# Reading a minibinder interface on MsrA

The surface we are covering is a patch of helices and loops, where aromatic rings lie among charged and small polar side chains. It belongs to peptide methionine sulfoxide reductase MsrA from Actinomycetota, an enzyme that repairs oxidized methionine. None of these binders has been made or assayed: every structure and binding effect is a prediction.

The target: MSHTAYFATGCFWGAERRFWQLAGVIQTSVGYMGGNKPDPTYKEVCTGTTNHAEIVEVIYDPDQISYERLLAEFWVMHDPTSLNKQGGDIGSQYRSAIFTTSAQQMDKTLESKSIYQTELTKNGMDEIVTQISPASGITYWLAEEYHQKYLIKNPNGYDCHSSTGVAYPLLTSSTNE

Our 63-residue starting minibinder: NIEDMLEKIIEEIKEDAPEMTDEQIIEMLINLNGGELRMLLIHEFGLSEEEAEEMKELLEEMQ

The two are predicted to dock like this:
Amino acid sequence: MSHTAYFATGCFWGAERRFWQLAGVIQTSVGYMGGNKPDPTYKEVCTGTTNHAEIVEVIYDPDQISYERLLAEFWVMHDPTSLNKQGGDIGSQYRSAIFTTSAQQMDKTLESKSIYQTELTKNGMDEIVTQISPASGITYWLAEEYHQKYLIKNPNGYDCHSSTGVAYPLLTSSTNE
Amino acid sequence: NIEDMLEKIIEEIKEDAPEMTDEQIIEMLINLNGGELRMLLIHEFGLSEEEAEEMKELLEEMQ
Repeated sequence: MSHTAYFATGCFWGAERRFWQLAGVIQTSVGYMGGNKPDPTYKEVCTGTTNHAEIVEVIYDPDQISYERLLAEFWVMHDPTSLNKQGGDIGSQYRSAIFTTSAQQMDKTLESKSIYQTELTKNGMDEIVTQISPASGITYWLAEEYHQKYLIKNPNGYDCHSSTGVAYPLLTSSTNE
Repeated sequence: NIEDMLEKIIEEIKEDAPEMTDEQIIEMLINLNGGELRMLLIHEFGLSEEEAEEMKELLEEMQ
């Protein structure tokens, strides 16, 4: 049994690597989601006119890794207070976004946002601007093959490391919580 | 030459996004990170590695 999660954290090359390295993640791919143009190309998305975000699709085994663990990774790998850009990557395609595939994912996403916003506020940071939407009725468009597993194919390639530096407090509900 | 290539790239992008001005297209190219710019230039516009590097340098000078 596997579940699907969709995360946008800016440039999807580094984001894909961050997710595929987690134990319990079965497969990743990169693509485009959330915009108005069907079957978009990389060239079209780069214009910023399609409103698609660069997305990582994460296929995971919920018995090996929780959606909450994926969310913890999502929040710390980028700056979710950065509207329509991520570091030096400027444009709506680099926005922070989550597209949820179930009511359970939506509930957990909203809870994690509240948790992380509290930590950001303690550290004097701005409000989270992440787009959070159900994936229902929204098509995930697989990106061109040369984007897939980009940092395996190009080990010294561009890897965006924009982040707040603020840790996410992981829940240990199975132990001393 | 590299300026002629930039003009062709601008014209091709206008085919996909006819509402964008030349200045908006140049700004978009400048705002791409260097890796994404390189991939766009090589895979979508057929530039060589050397030509992509020359284009990146040209765009940096235009900032």

We compare each mutant with the reference, meaning the best design so far. Swaps always refer to the binder.

## 1. M20A and E36L

With M20A and E36L together, predicted binding is far weaker. Loop residue Met20 originally rests against the target's Thr47 and Thr49. Glu36, in helix 3, meets target Cys11 and Trp13 and hydrogen-bonds to Tyr42 and Tyr94. Alanine is shorter, and leucine's side chain cannot hydrogen-bond, but the mutant cannot be placed reliably and we cannot apportion the blame.

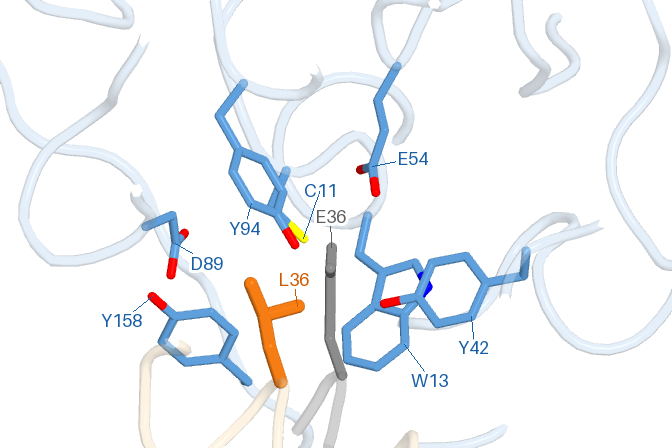
E36L near target Trp13, Tyr42 and Tyr94, with the old side chain gray, the new one orange and target residues blue. These views use one predicted model apiece and draw its polar contacts as dashes; some don't hold up in repeat predictions, and the text doesn't count them.

## 2. E44W

E44W is a poorer predicted binder. The binder's Glu44, in helix 3, touches target Lys43 and hydrogen-bonds to Tyr146, though it sits near the like-charged Glu144. Tryptophan removes that charge but may be too bulky here. Its position on the target is uncertain, so this remains an inference.

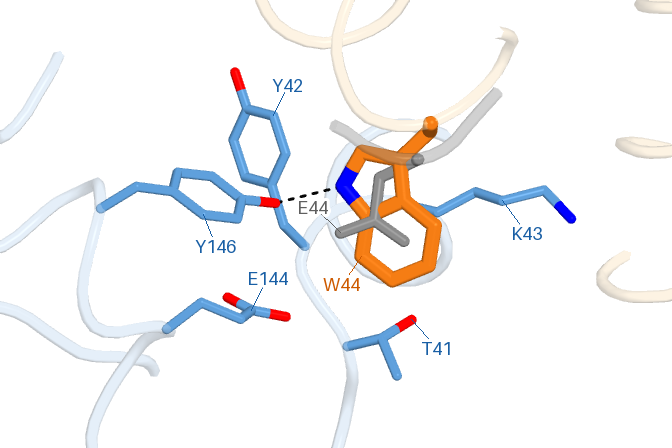
E44W beside target Lys43, Glu144 and Tyr146.

## 3. D16V

Computed binding goes up sharply with D16V. Asp16, in helix 1, forms a salt bridge with target Lys43 but also lies against the target's negative Glu44. Valine gives up the bridge and nestles against both residues, while the binder's own Glu44 gains contact with target Tyr42. Relief from repulsion plausibly outweighs the lost attraction. This mutant becomes the reference.

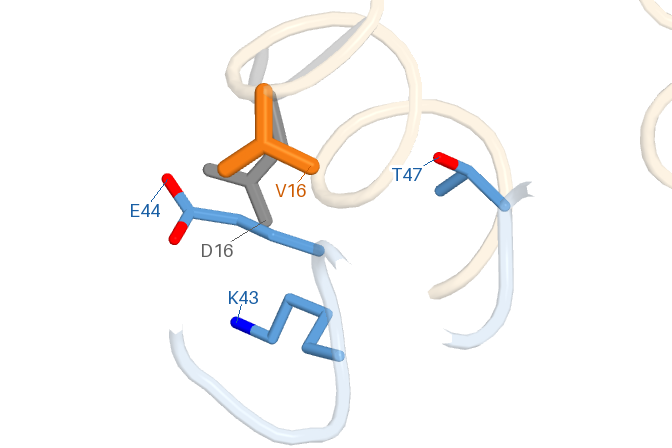
D16V beside target Lys43, Glu44 and Thr47.

## 4. F45Y

F45Y makes the modelled interface deteriorate badly. Phenylalanine and tyrosine at this helix 3 position both lean on target Lys43, so the contacts do not explain the result. Perhaps the added hydroxyl is poorly accommodated. We keep Phe45.

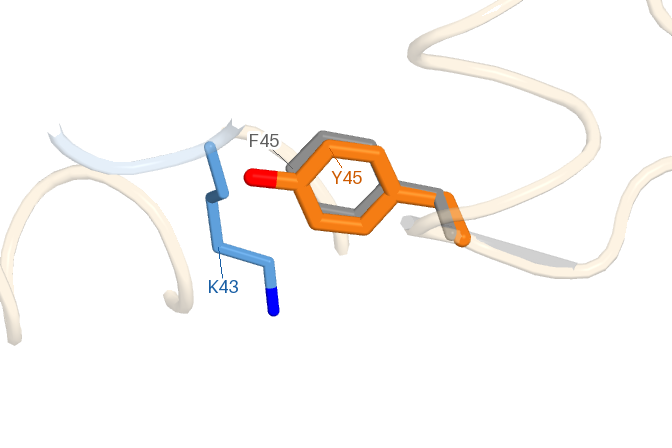
F45Y next to target Lys43.

## 5. L32E

Predicted binding is much weaker with L32E. Loop residue Leu32 only grazes target Cys46 and Tyr94. Glutamate engages both more closely and hydrogen-bonds to Gln93 and Tyr94. Elsewhere, however, binder Asn33 loses its hydrogen bond to target Asp89, and binder Leu40 loses contact with target Lys43. The local gains may come at the expense of the wider fit.

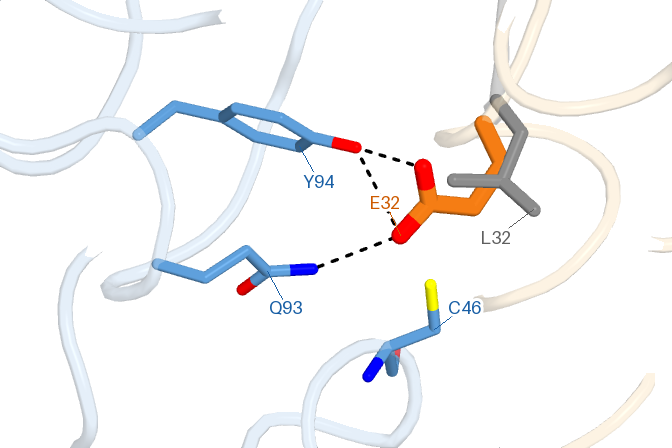
L32E among target Cys46, Gln93 and Tyr94.

## 6. A17Y

A17Y gives a far poorer predicted binder. Ala17 sits in a loop, directly against target Thr47. No dependable bound arrangement emerges with tyrosine, and a likely reason is that a space suited to a methyl group cannot take a ring.

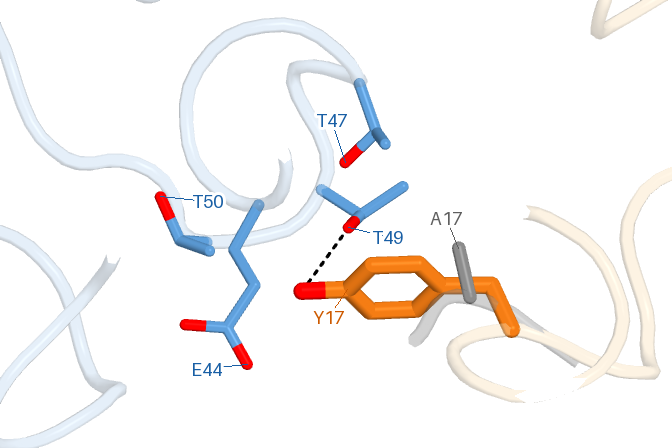
A17Y near target Thr47 and Thr49.

## 7. L40M

With L40M, computed binding drops steeply. Leu40, in helix 3, lies against target Tyr42 and Lys43. Methionine keeps Tyr42 but trades Lys43 for Cys46. Both side chains are hydrophobic, so shape probably matters: branched leucine may fill this spot better than a flexible, unbranched chain.

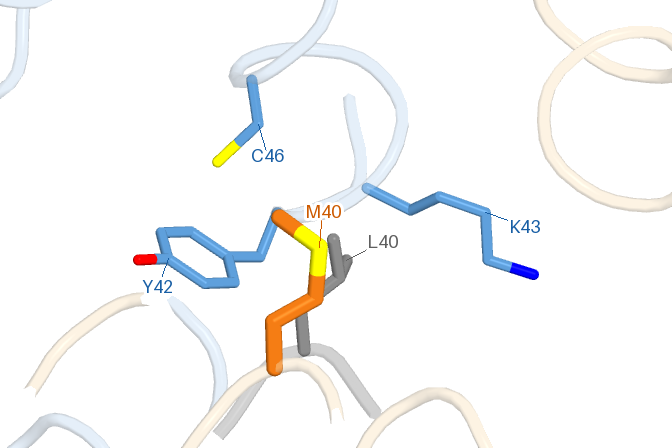
L40M among target Tyr42, Lys43 and Cys46.

## 8. V16M

The modelled interface deteriorates with V16M. Like valine, methionine touches target Lys43 and Glu44. Binder Asn33 even gains contact with target Asp89, and binder Glu44 adds a backbone hydrogen bond with target Lys43. These contacts do not account for the decline, though compact valine may cost less to hold in place. Val16 stays.

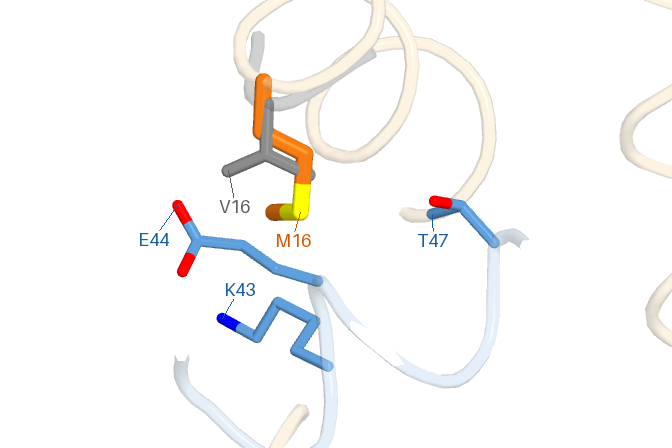
V16M beside target Lys43, Glu44 and Thr47.

## 9. E44R

Predicted binding is far weaker for E44R. The binder's Glu44 contacts target Tyr42 and Lys43 and hydrogen-bonds to Tyr146. You might expect arginine to pair with nearby target Glu144, but it would also bring a long, positive side chain toward Lys43. The mutant has no trustworthy placement, so size and charge are only possible explanations.

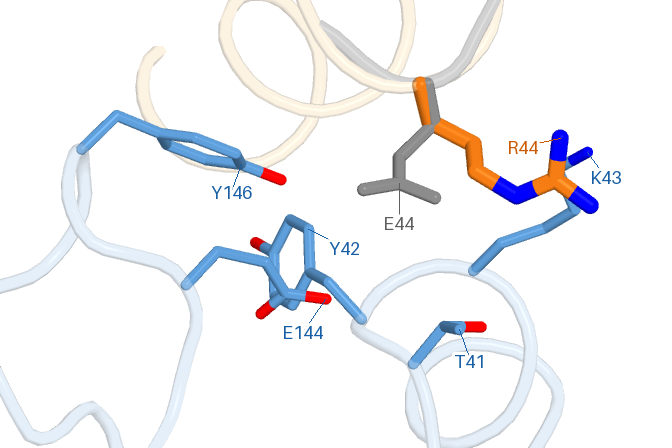
E44R, laid onto the reference's pose, near target Lys43, Glu144 and Tyr146.

## 10. I13T and E44Q

Together, I13T and E44Q make a better predicted binder. In helix 1, threonine just brushes target Thr47, as isoleucine does. Gln44 retains glutamate's contacts with target Tyr42 and Lys43 and its hydrogen bond to Tyr146. It also adds hydrogen bonding with the backbone of Lys43 and removes the negative charge near Glu144.

A neutral side chain of glutamate's size makes chemical sense here, but neither swap is tested alone, so the credit belongs to the pair. Both enter the reference.

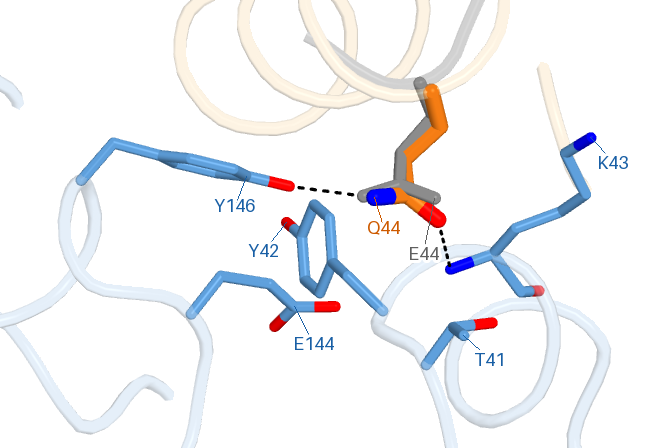
E44Q among target Tyr42, Lys43, Glu144 and Tyr146.

## 11. M39I

M39I leaves computed binding essentially unchanged. Met39, in helix 3, sits among the rings of target Trp13, Tyr146 and Tyr150. Isoleucine keeps these partners and adds Tyr42, suggesting that this aromatic patch accepts more than one hydrophobic shape. The reference keeps methionine.

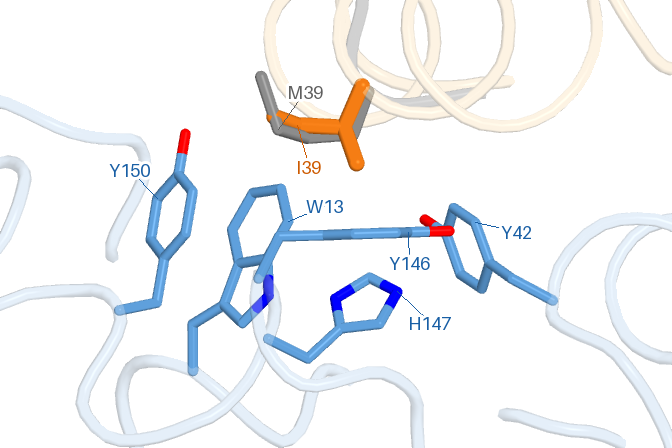
M39I among target Trp13, Tyr42, Tyr146 and Tyr150.

## 12. M39S and L40V

The modelled interface deteriorates severely when M39S is combined with L40V, and the binder's placement becomes unreliable. Serine offers little to the aromatic patch that Met39 covers, while valine has less reach than leucine toward target Tyr42 and Lys43. Lost hydrophobic contact is a reasonable explanation, although we cannot separate the two swaps.

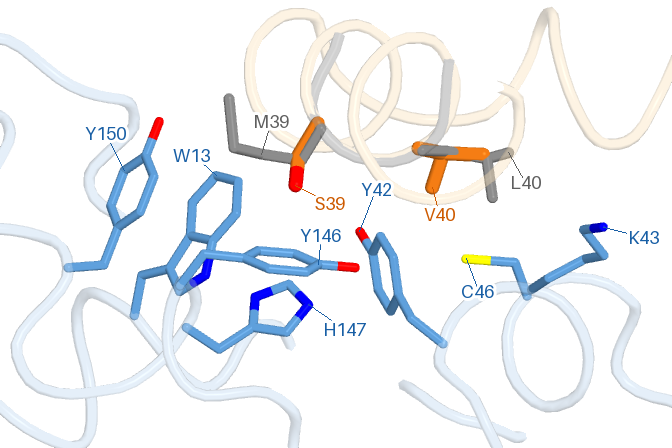
M39S and L40V, laid onto the reference's pose, near target Trp13, Tyr42, Lys43, Tyr146 and Tyr150.

## 13. E12P

E12P sends computed binding down a long way. In the reference, Glu12 forms a salt bridge from helix 1 to target Lys43. Proline cannot make that bridge and also tends to disrupt helices. Either effect could matter, and there is no credible model of the bound mutant to distinguish them.

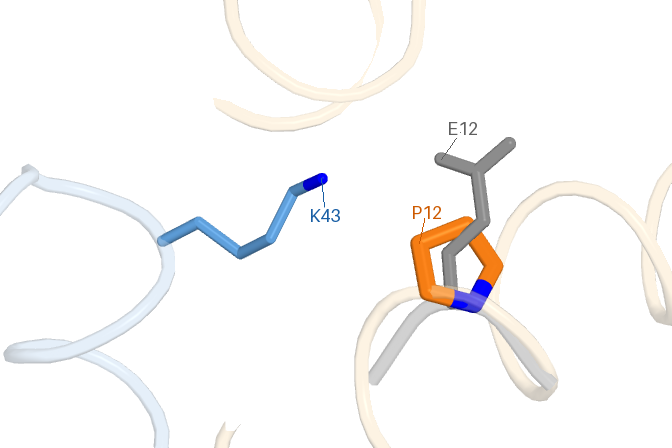
E12P, laid onto the reference's pose, near target Lys43.

## 14. T13D

T13D is a much poorer predicted binder, with no well-defined position on the target. Thr13 makes only glancing contact with target Thr47, which hardly explains so large an effect. Isoleucine and threonine are both neutral and branched near the backbone, so aspartate's charge may be unwelcome in a partly sheltered spot.

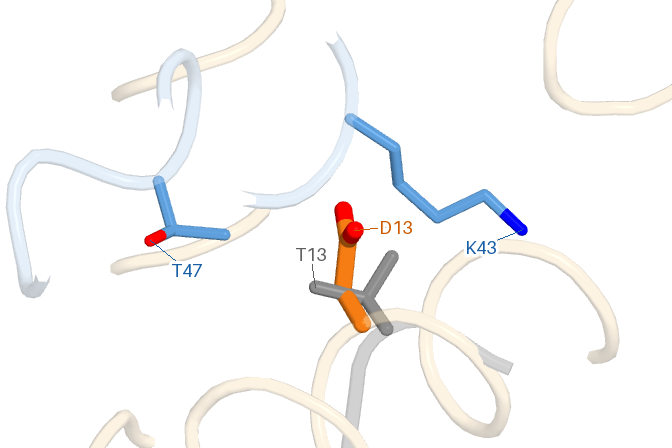
T13D near target Lys43 and Thr47.

## 15. E36Q

Predicted binding is stronger with E36Q. In the current reference, Glu36 touches target Trp13, Tyr94 and Tyr158 and hydrogen-bonds to Tyr94, but lies close to the negative Asp89. Glutamine keeps Trp13 and Tyr158, gives up Tyr94, and hydrogen-bonds to Asp89. Its amide can donate to a carboxylate, so the gain probably comes from turning repulsion into attraction. We carry this swap forward.

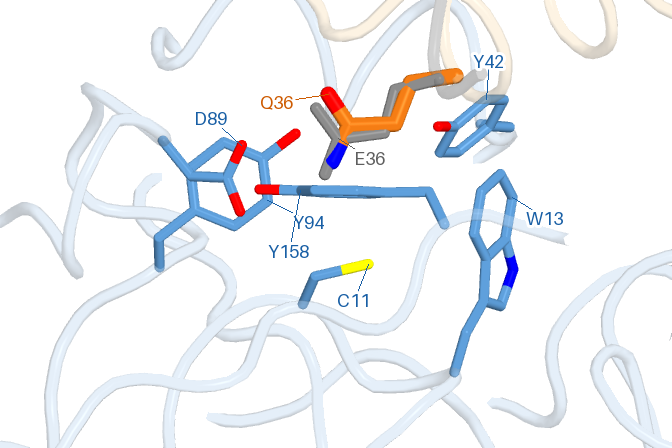
E36Q among target Trp13, Asp89, Tyr94 and Tyr158.

## 16. L32F

With L32F, computed binding goes down. Leucine lightly touches target Cys46 and Tyr94, whereas phenylalanine settles against Cys46. Binder Leu40 also gains contact with that cysteine, but Met28, in the binder's helix 2, loses it. As with glutamate, closer contact from position 32 seems to disturb other parts of the interface. Leu32 stays.

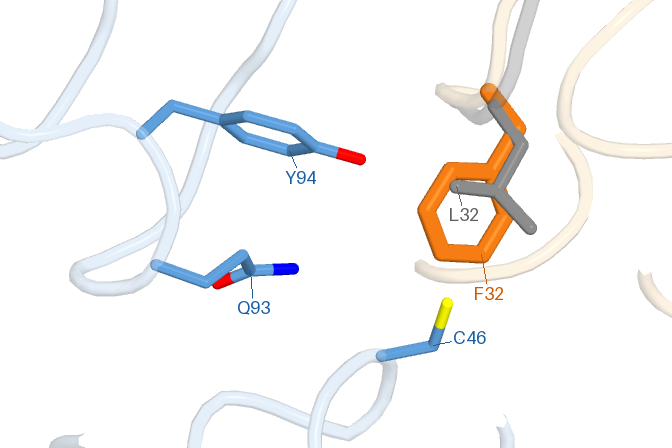
L32F near target Cys46, Gln93 and Tyr94.

## What this surface asks of a binder

The best design is mutant 15, which carries I13T, D16V, E36Q and E44Q. It is a far better predicted binder than the start, and its interface is modelled with confidence.

Its sequence: NIEDMLEKIIEETKEVAPEMTDEQIIEMLINLNGGQLRMLLIHQFGLSEEEAEEMKELLEEMQ

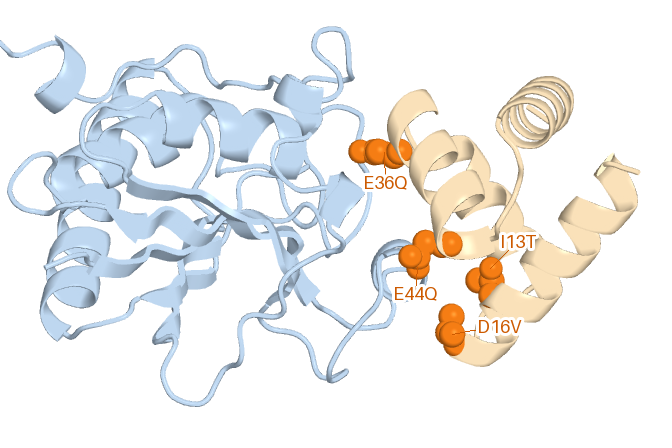
The final complex, with the target pale blue, the binder pale orange and side chains that differ from the start as orange spheres.

The predictions favor neutral side chains facing the target's acidic residues. That means compact Val16 beside target Glu44, and Gln36 hydrogen-bonding to target Asp89. Gln44, which in the final model hydrogen-bonds to target Glu144 and Tyr146, fits this pattern, though its benefit is seen only together with Thr13. The binder's Glu12 retains a salt bridge to target Lys43.

For the hydrophobic contacts, the predictions favor methionine or isoleucine at binder position 39, against target Trp13, Tyr146 and Tyr150. They favor Leu40 against target Tyr42 and Lys43, Phe45 against Lys43, small Ala17 against Thr47, and leucine at position 32. Binder Met20 and Met28 cover the target's Thr47, Thr49 and Cys46, but neither is tested alone.

They argue against bulky replacements at binder positions 17 and 44, proline at 12, aspartate at 13, and shrinking 39 and 40 together. Even conservative swaps such as F45Y and L40M can be costly in these models, and extra contacts do not guarantee stronger predicted binding.